# Shaping a minibinder for the exodeoxyribonuclease 7 small subunit

The exodeoxyribonuclease 7 small subunit is part of a bacterial enzyme that degrades single-stranded DNA. The site considered here ran along its helices and the loop between them, a long hydrophobic surface bordered by polar and charged side chains. A 94-residue minibinder lay against it, using mainly its first two helices.

Target sequence: MAEKKNLSFEEALEKLEASAECLKSDQISLEEALKSFEKGIEYYNKCSSILNNAKQKIEVYSKE

Starting binder: MSPKLRRIIQKFSKLLEALIKVTLEFIPIIVKNVPKMPKKKKSALNNLTKIRIDANKNISDLQNSPHKKQIKKVVKKLIYLDKKADEAIKEILN

Folding the sequences together gives this model.
């Protein structure tokens, strides 16, 4: 049940890529496709969030 | 430029390039699957729009940064990503 944890960028990126691979298959059910599509969006947003945090650190460090 | 700052910028650029690459793979799959999941059309358009918003924000921030020489390659890839997301939105709406 503990799926809501601190995914690393690399983990989130791998999960986004896996969602895309799943959606390439013509053999998945509609339910599986909907779930994979929603997960793909979620993982993209996670990756984007991690990068925004890194960008903020660059701004802070640049002021030294 | 300090060695620490250089490493941080390098890591940021590397991670952003990886996200761009995978996102570019995801975009055409979104387009392919919208007809199979018509109830997700609005969600697909919203997601593609968010990708464009994120890309343009990064382009603006990175072009105004004093570190833009080291991230110039990434900015070009962001421009391409925005273009592909725009094309995908137009394809879904047509």
């Amino acid at each position: 049940m503990a799926e809501k944890k601190n995914l690393s960028f690399e983990e989130a990126l791998e999960k986004l890529e896996a969602s895309a691979e799943c959606l390439k298959s013509d053999q998945i059910s509609l339910e599986e496709a909907l779930k994979s599509f929603e997960k793909g969006i979620e993982y993209y947003n996670k990756c984007s969030s991690i990068l925004n945090n890194a960008k903020q650190k660059i701004e802070v460090y640049s002021k030294e | 430029m300090s060695p620490k700052l250089r490493r941080i910028i390098q890591k940021f650029s590397k991670l952003l390039e990886a996200l761009i690459k995978v996102t570019l793979e995801f975009i055409p799959i979104i387009v392919k699957n919208v007809p199979k999941m018509p109830k997700k059309k609005k969600s697909a358009l919203n997601n593609l729009t968010k990708i464009r918003i994120d890309a343009n924000k990064n382009i603006s921030d990175l072009q105004n940064s004093p570190h833009k020489k080291q991230i110039k390659k990434v900015v070009k890839k962001l421009i391409y990503l925005d273009k592909k997301a725009d094309e995908a939105i137009k394809e879904i709406l047509n």

All structures were computed models of the two proteins together, and all binding outcomes were predictions drawn from them, with nothing measured. Each variant added one mutation to the parent sequence, meaning the best design up to that point, and was compared with it.

## Along the first helix

The binder mutation F12R was predicted to weaken binding. In the first helix, F12 had nestled among target residues L51, A54, K55 and I58. Arginine kept only L51 from that group and added a hydrogen bond to target N52, and the binder settled into a different pose. A flexible, charged side chain was probably a poor substitute for an aromatic ring on this largely nonpolar patch. The starting design remained the parent sequence.

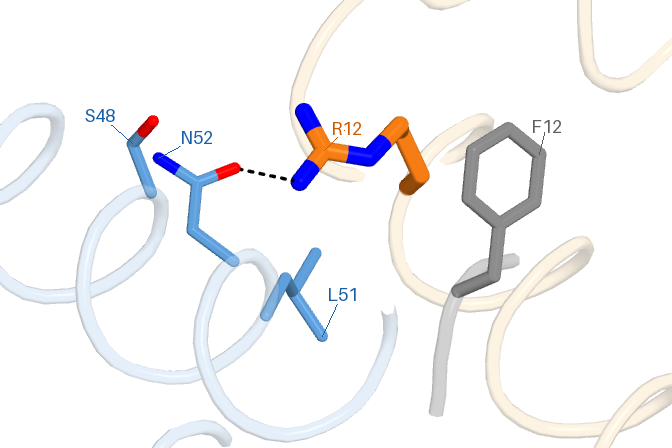
F12R, with the old binder overlaid on the new pose, showing the old side chain in gray, the new one in orange and target S48, L51 and N52 in blue. In every panel, a dashed line is a polar contact in that particular model; some don't hold up in repeat predictions, and the text doesn't count them.

Near the start of the same helix, K4M left predicted binding about the same. Lysine had only grazed target Y61, whereas methionine rested against it. The added contact at this end of the interface brought no clear benefit, so K4 stayed.

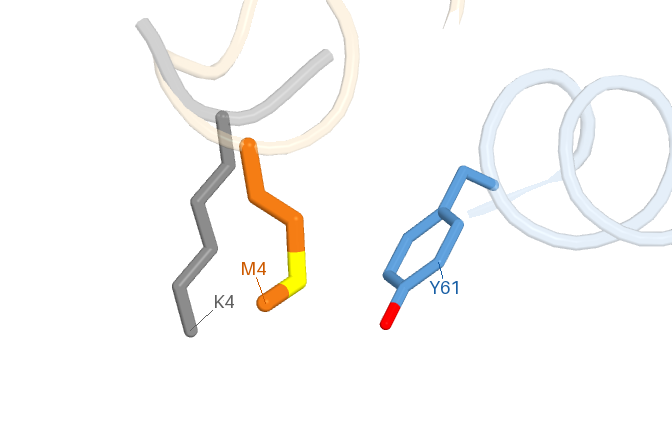
K4M beside target Y61.

The V22I variant was also predicted to bind about as tightly as the parent sequence. Valine and isoleucine both met target L13, L16 and E17 from the middle of the first helix. Both are branched and hydrophobic, and the extra carbon reached no new partner. Valine was retained.

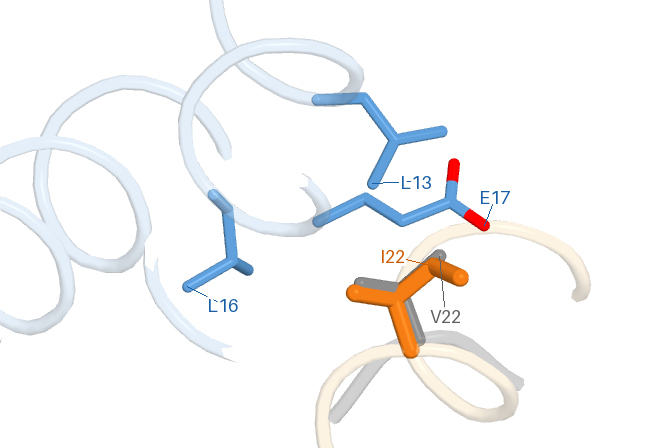
V22I with target L13, L16 and E17.

With L15E, the binder was predicted to bind more tightly. Leucine at this first-helix position had touched target F9 and L51, while glutamate touched only F9. The contacts did not explain the gain, since no new salt bridge or hydrogen bond appeared. One possibility is that glutamate could lean its short carbon stem on the ring while leaving its charge in water. This variant became the parent sequence.

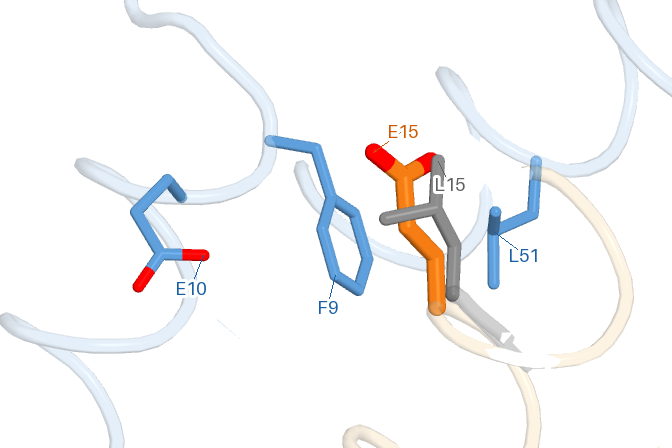
L15E near target F9, E10 and L51.

## The middle of the second helix

D54H was predicted to weaken binding and was set aside. Binder D54 had formed hydrogen bonds with target Y44 and S48, and histidine bonded to both as well, so a lost partner could not account for the result. A compact, negatively charged carboxylate may simply accept bonds from these hydroxyl groups better than a bulkier, usually neutral ring does.

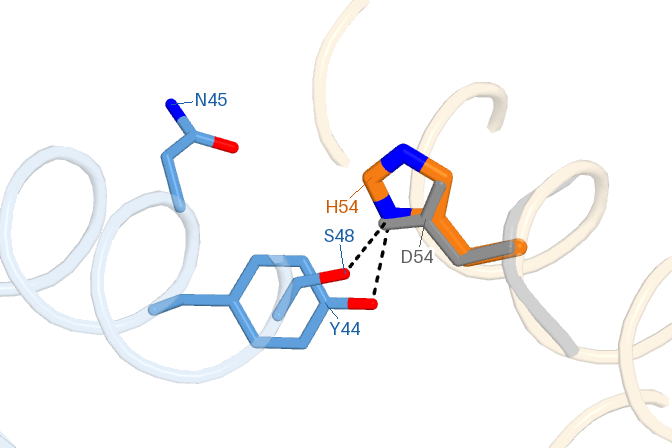
D54H facing target Y44, N45 and S48.

About two turns earlier in the helix, N47H was predicted to strengthen binding. Asparagine had contacted target I41, and histidine extended that contact to target Y44. Elsewhere, binder K40 gained contact with target F37. The flat histidine ring plausibly covered more of the hydrophobic surface while staying polar enough for partial exposure. N47H joined L15E in the parent sequence.

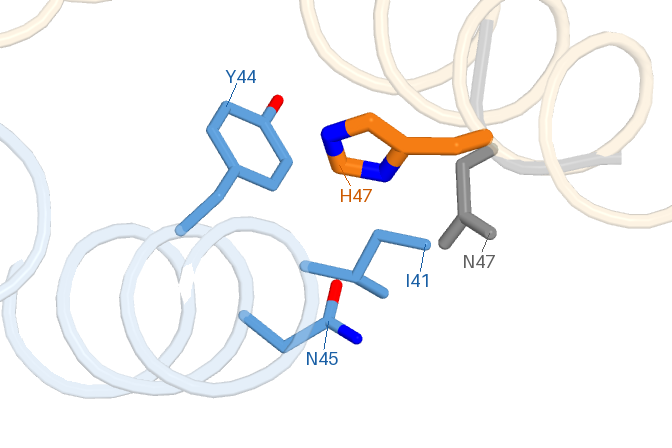
N47H alongside target I41, Y44 and N45.

## Toward the target's C-terminal end

H67Y, in a binder loop, made no appreciable difference to predicted binding. Histidine had formed a hydrogen bond with target S62. Tyrosine lay against that serine instead, and binder L5 also came into contact with it. Trading a polar bond for more surface contact appeared to be an even exchange, and the mutation was not kept.

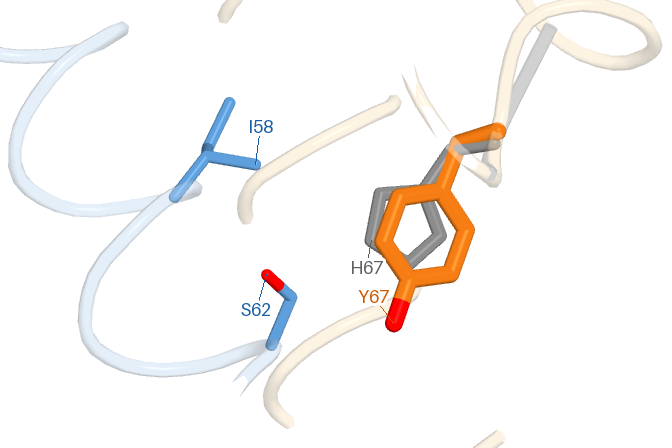
H67Y near target I58 and S62.

Predicted binding held steady with I9M, back in the first helix. Isoleucine and methionine each leaned on target I58, which suggests that this hydrophobic contact could be made by either a branched or a flexible side chain. The parent sequence kept I9.

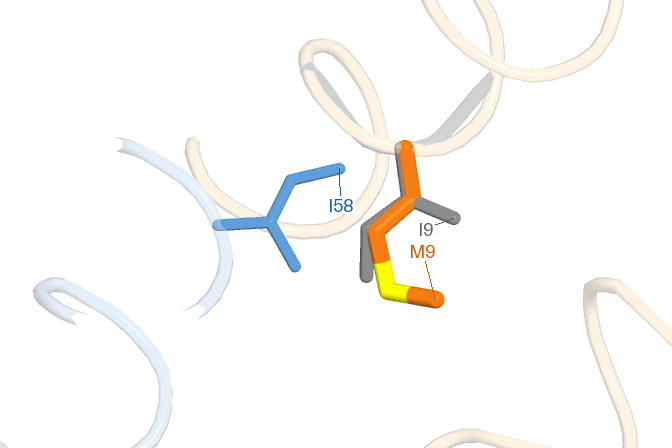
I9M next to target I58.

The D61E variant was predicted to bind neither more tightly nor more weakly. From the second helix, aspartate had rested against target K55 and formed a salt bridge with it, while sitting close to the like charge of target E59. Glutamate preserved the bridge but lost both the snug fit with K55 and the proximity to E59. Those changes may have offset each other, and D61 stayed.

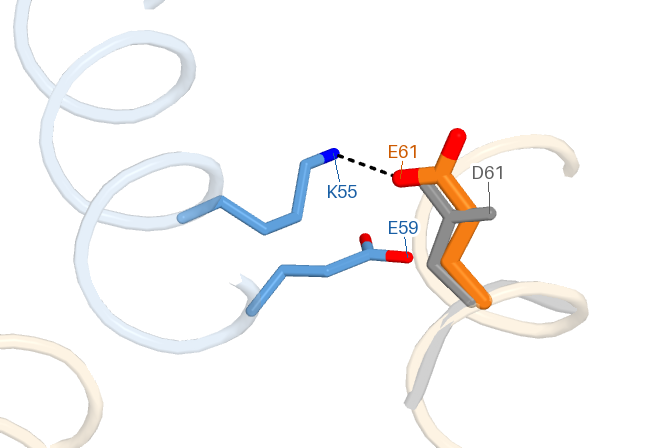
D61E with target K55 and E59.

D54S gave a binder that was predicted to bind more weakly. The shorter serine scarcely reached target Y44 and S48, and the hydrogen bonds made by aspartate were gone. Taken together with D54H, this suggested that the position needed more than a polar side chain: aspartate's combination of reach, shape and charge seemed to matter. D54 was retained.

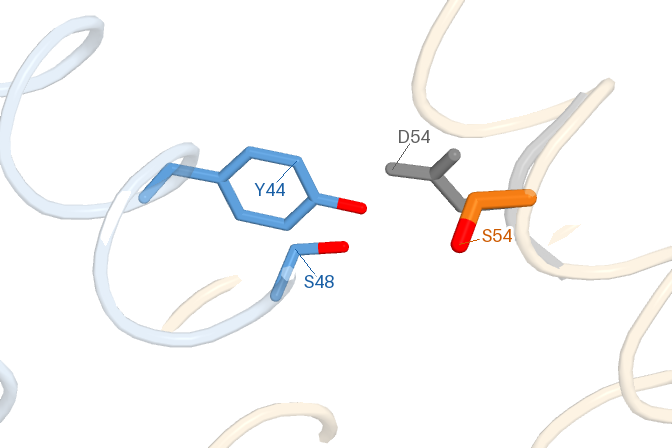
D54S opposite target Y44 and S48.

## Around the binder's connecting loop

M37F, in the loop between the first two binder helices, had little effect on predicted binding. Methionine had contacted target A33, L34 and F37, while phenylalanine shifted to target L30, A33 and L34. Binder K40 also lost its contact with target F37. One large hydrophobic side chain apparently served about as well as the other, and methionine remained.

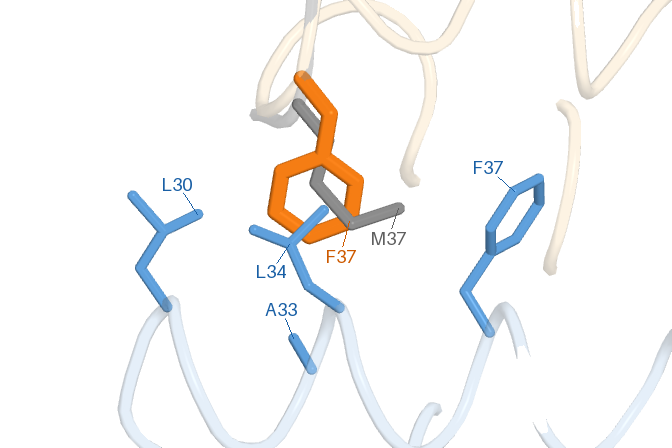
M37F among target L30, A33, L34 and F37.

Late in the first helix, N33M left predicted binding essentially unchanged. Asparagine had brushed target L23 in the model of the parent sequence, whereas methionine reached target F37. Binder F26 picked up target S19 and binder M37 picked up target L30, but binder M37 and K40 both lost target F37. The mutation seemed to redistribute contacts without a net gain, and it was not carried forward.

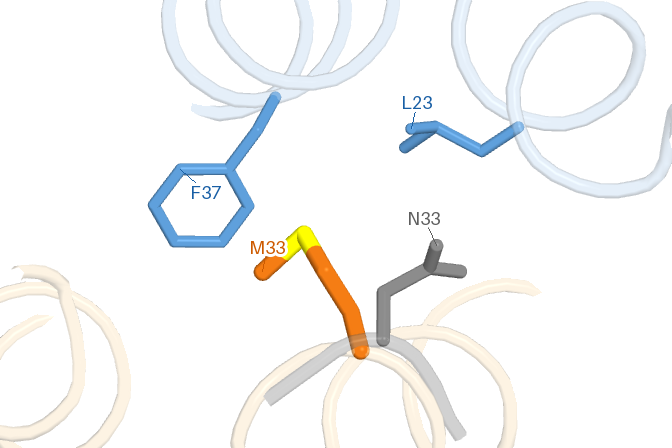
N33M with target L23 and F37.

## Facing the target's second helix

The binder mutation L16I was predicted to be neutral for binding. Leucine and isoleucine, which have the same size but branch differently, both met target L51 from the first helix. The branching apparently mattered little here, so leucine stayed.

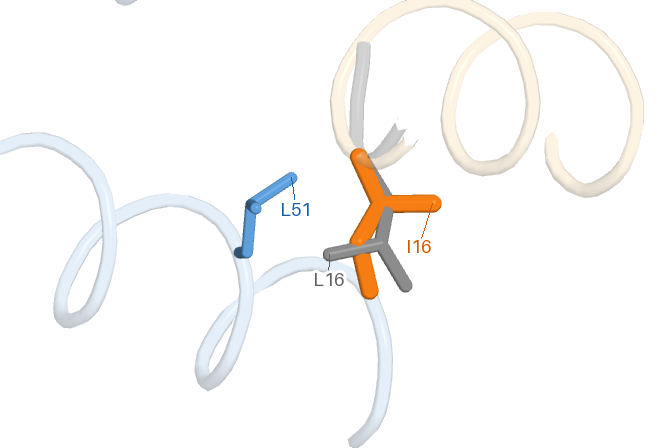
Binder L16I beside target L51.

K40R, early in the binder's second helix, was predicted to bind much like the parent sequence. Lysine had stretched across target L34, F37 and E38, forming a salt bridge with E38. Arginine kept that bridge and the L34 contact but gave up the rest. The preserved charge pair may have been the more important feature, and K40 was left in place.

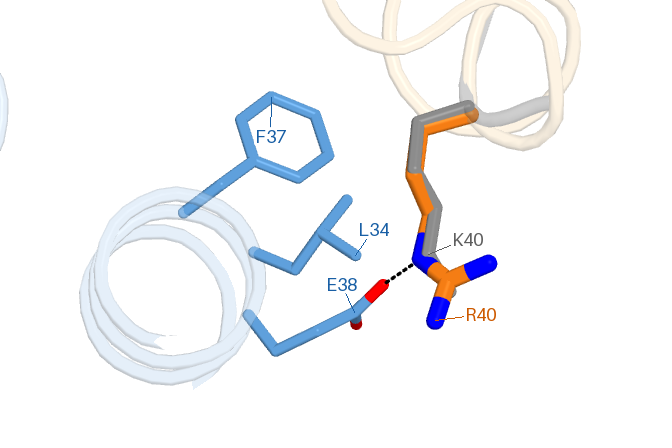
K40R near target L34, F37 and E38.

One turn along, S43M produced no clear change in predicted binding. Serine had made only glancing contact with target F37 and I41, while methionine lay against both and against target E38. At the same time, binder K40 lost target F37, so the two binder side chains may have competed for the same surface. Serine was kept.

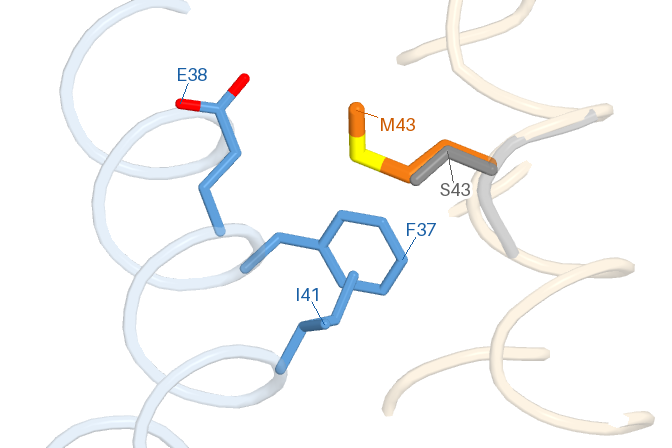
S43M facing target F37, E38 and I41.

## The two ends of the interface

P66K did not noticeably shift predicted binding. Neither proline nor lysine made a consistent contact with the target from this binder loop, which probably explains why such a different side chain mattered so little. The parent sequence was unchanged.

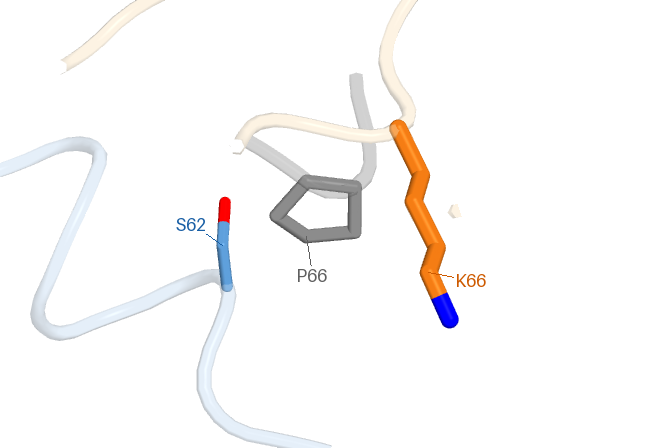
P66K shown with target S62.

At the opposite end, M37S was predicted to weaken binding. Methionine had covered target A33, L34 and F37 from the connecting loop, but serine only skimmed target L30 and L34. Binder A44 also lost contact with target F37. Since phenylalanine had been tolerated here, the likely requirement was hydrophobic bulk, which a small polar residue could not supply. M37 stayed.

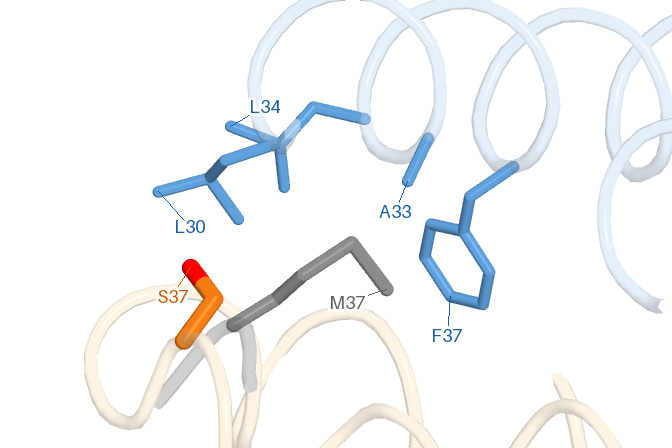
M37S with target L30, A33, L34 and F37.

The I29A variant was predicted to bind more tightly. In the first helix, isoleucine had touched target A20, L23 and K24, while alanine touched only L23. Its neighbors gained, however: binder F26 reached target I41, and binder K32 and N33 formed hydrogen bonds to the backbone of target K24 and L23, respectively. Those bonds had also appeared in the starting model, but not in that of the parent sequence. A smaller side chain may have let the helix sit more comfortably against the target, and alanine's preference for helices could have helped too. I29A was carried forward.

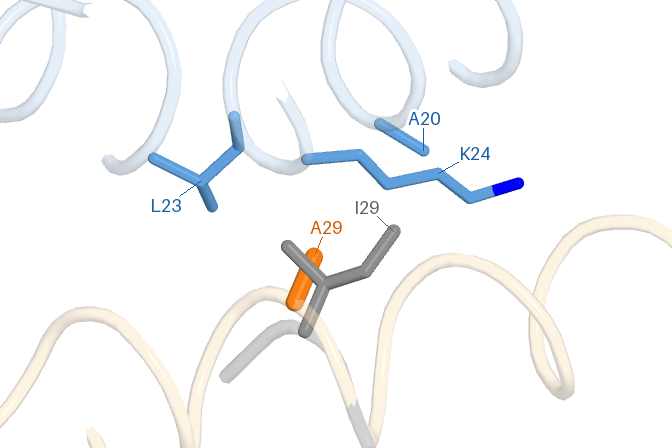
I29A beside target A20, L23 and K24.

## The interface as a whole

The best design combined L15E, N47H and I29A, and it was predicted to bind far more tightly than the starting binder. Its interface was modeled with confidence, although whether it really binds remains unknown.

Final binder: MSPKLRRIIQKFSKELEALIKVTLEFIPAIVKNVPKMPKKKKSALNHLTKIRIDANKNISDLQNSPHKKQIKKVVKKLIYLDKKADEAIKEILN

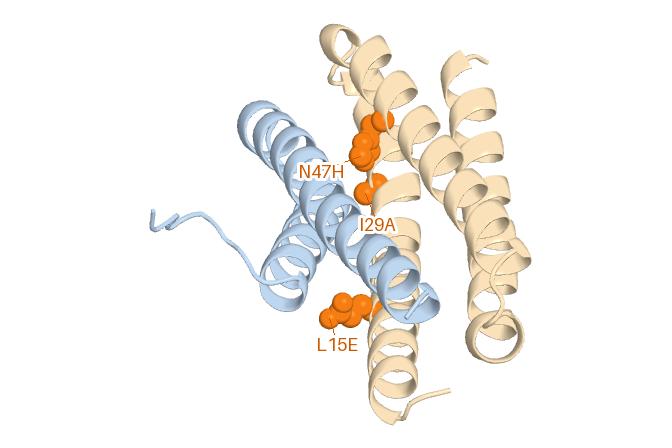
The final complex, with the target in pale blue, the binder in pale orange and the side chains changed by L15E, I29A and N47H as orange spheres.

The predictions favored a long hydrophobic face on the binder's first helix. Binder L5, I8 and I9 gathered around target I58, and aromatic F12 covered target L51, K55 and I58. Binder L16, L19, V22, F26 and I30 continued the stripe, although L19, F26 and I30 were never varied and their roles rested on modeled contacts alone. In the connecting loop, binder position 37 called for a large hydrophobic side chain, either methionine or phenylalanine.

Around that face, the models preferred aspartate at binder position 54 for the hydroxyls of target Y44 and S48, and histidine over asparagine at 47 for target I41 and Y44. They also favored glutamate over leucine at 15, beside target F9, and alanine over isoleucine at 29, against target L23. The salt bridges were more accommodating: lysine or arginine at binder position 40 paired with target E38, and aspartate or glutamate at 61 paired with target K55.

The changes to avoid, according to these predictions, were arginine in place of the ring at binder position 12, a small polar residue at 37, and histidine or serine at 54. Adding methionine at 4, 33 or 43 created contacts without strengthening predicted binding. Overall, the models favored a binder that kept its hydrophobic anchors and its hydrogen-bonding aspartate, and stayed small at position 29, where its first helix approached the target's loop.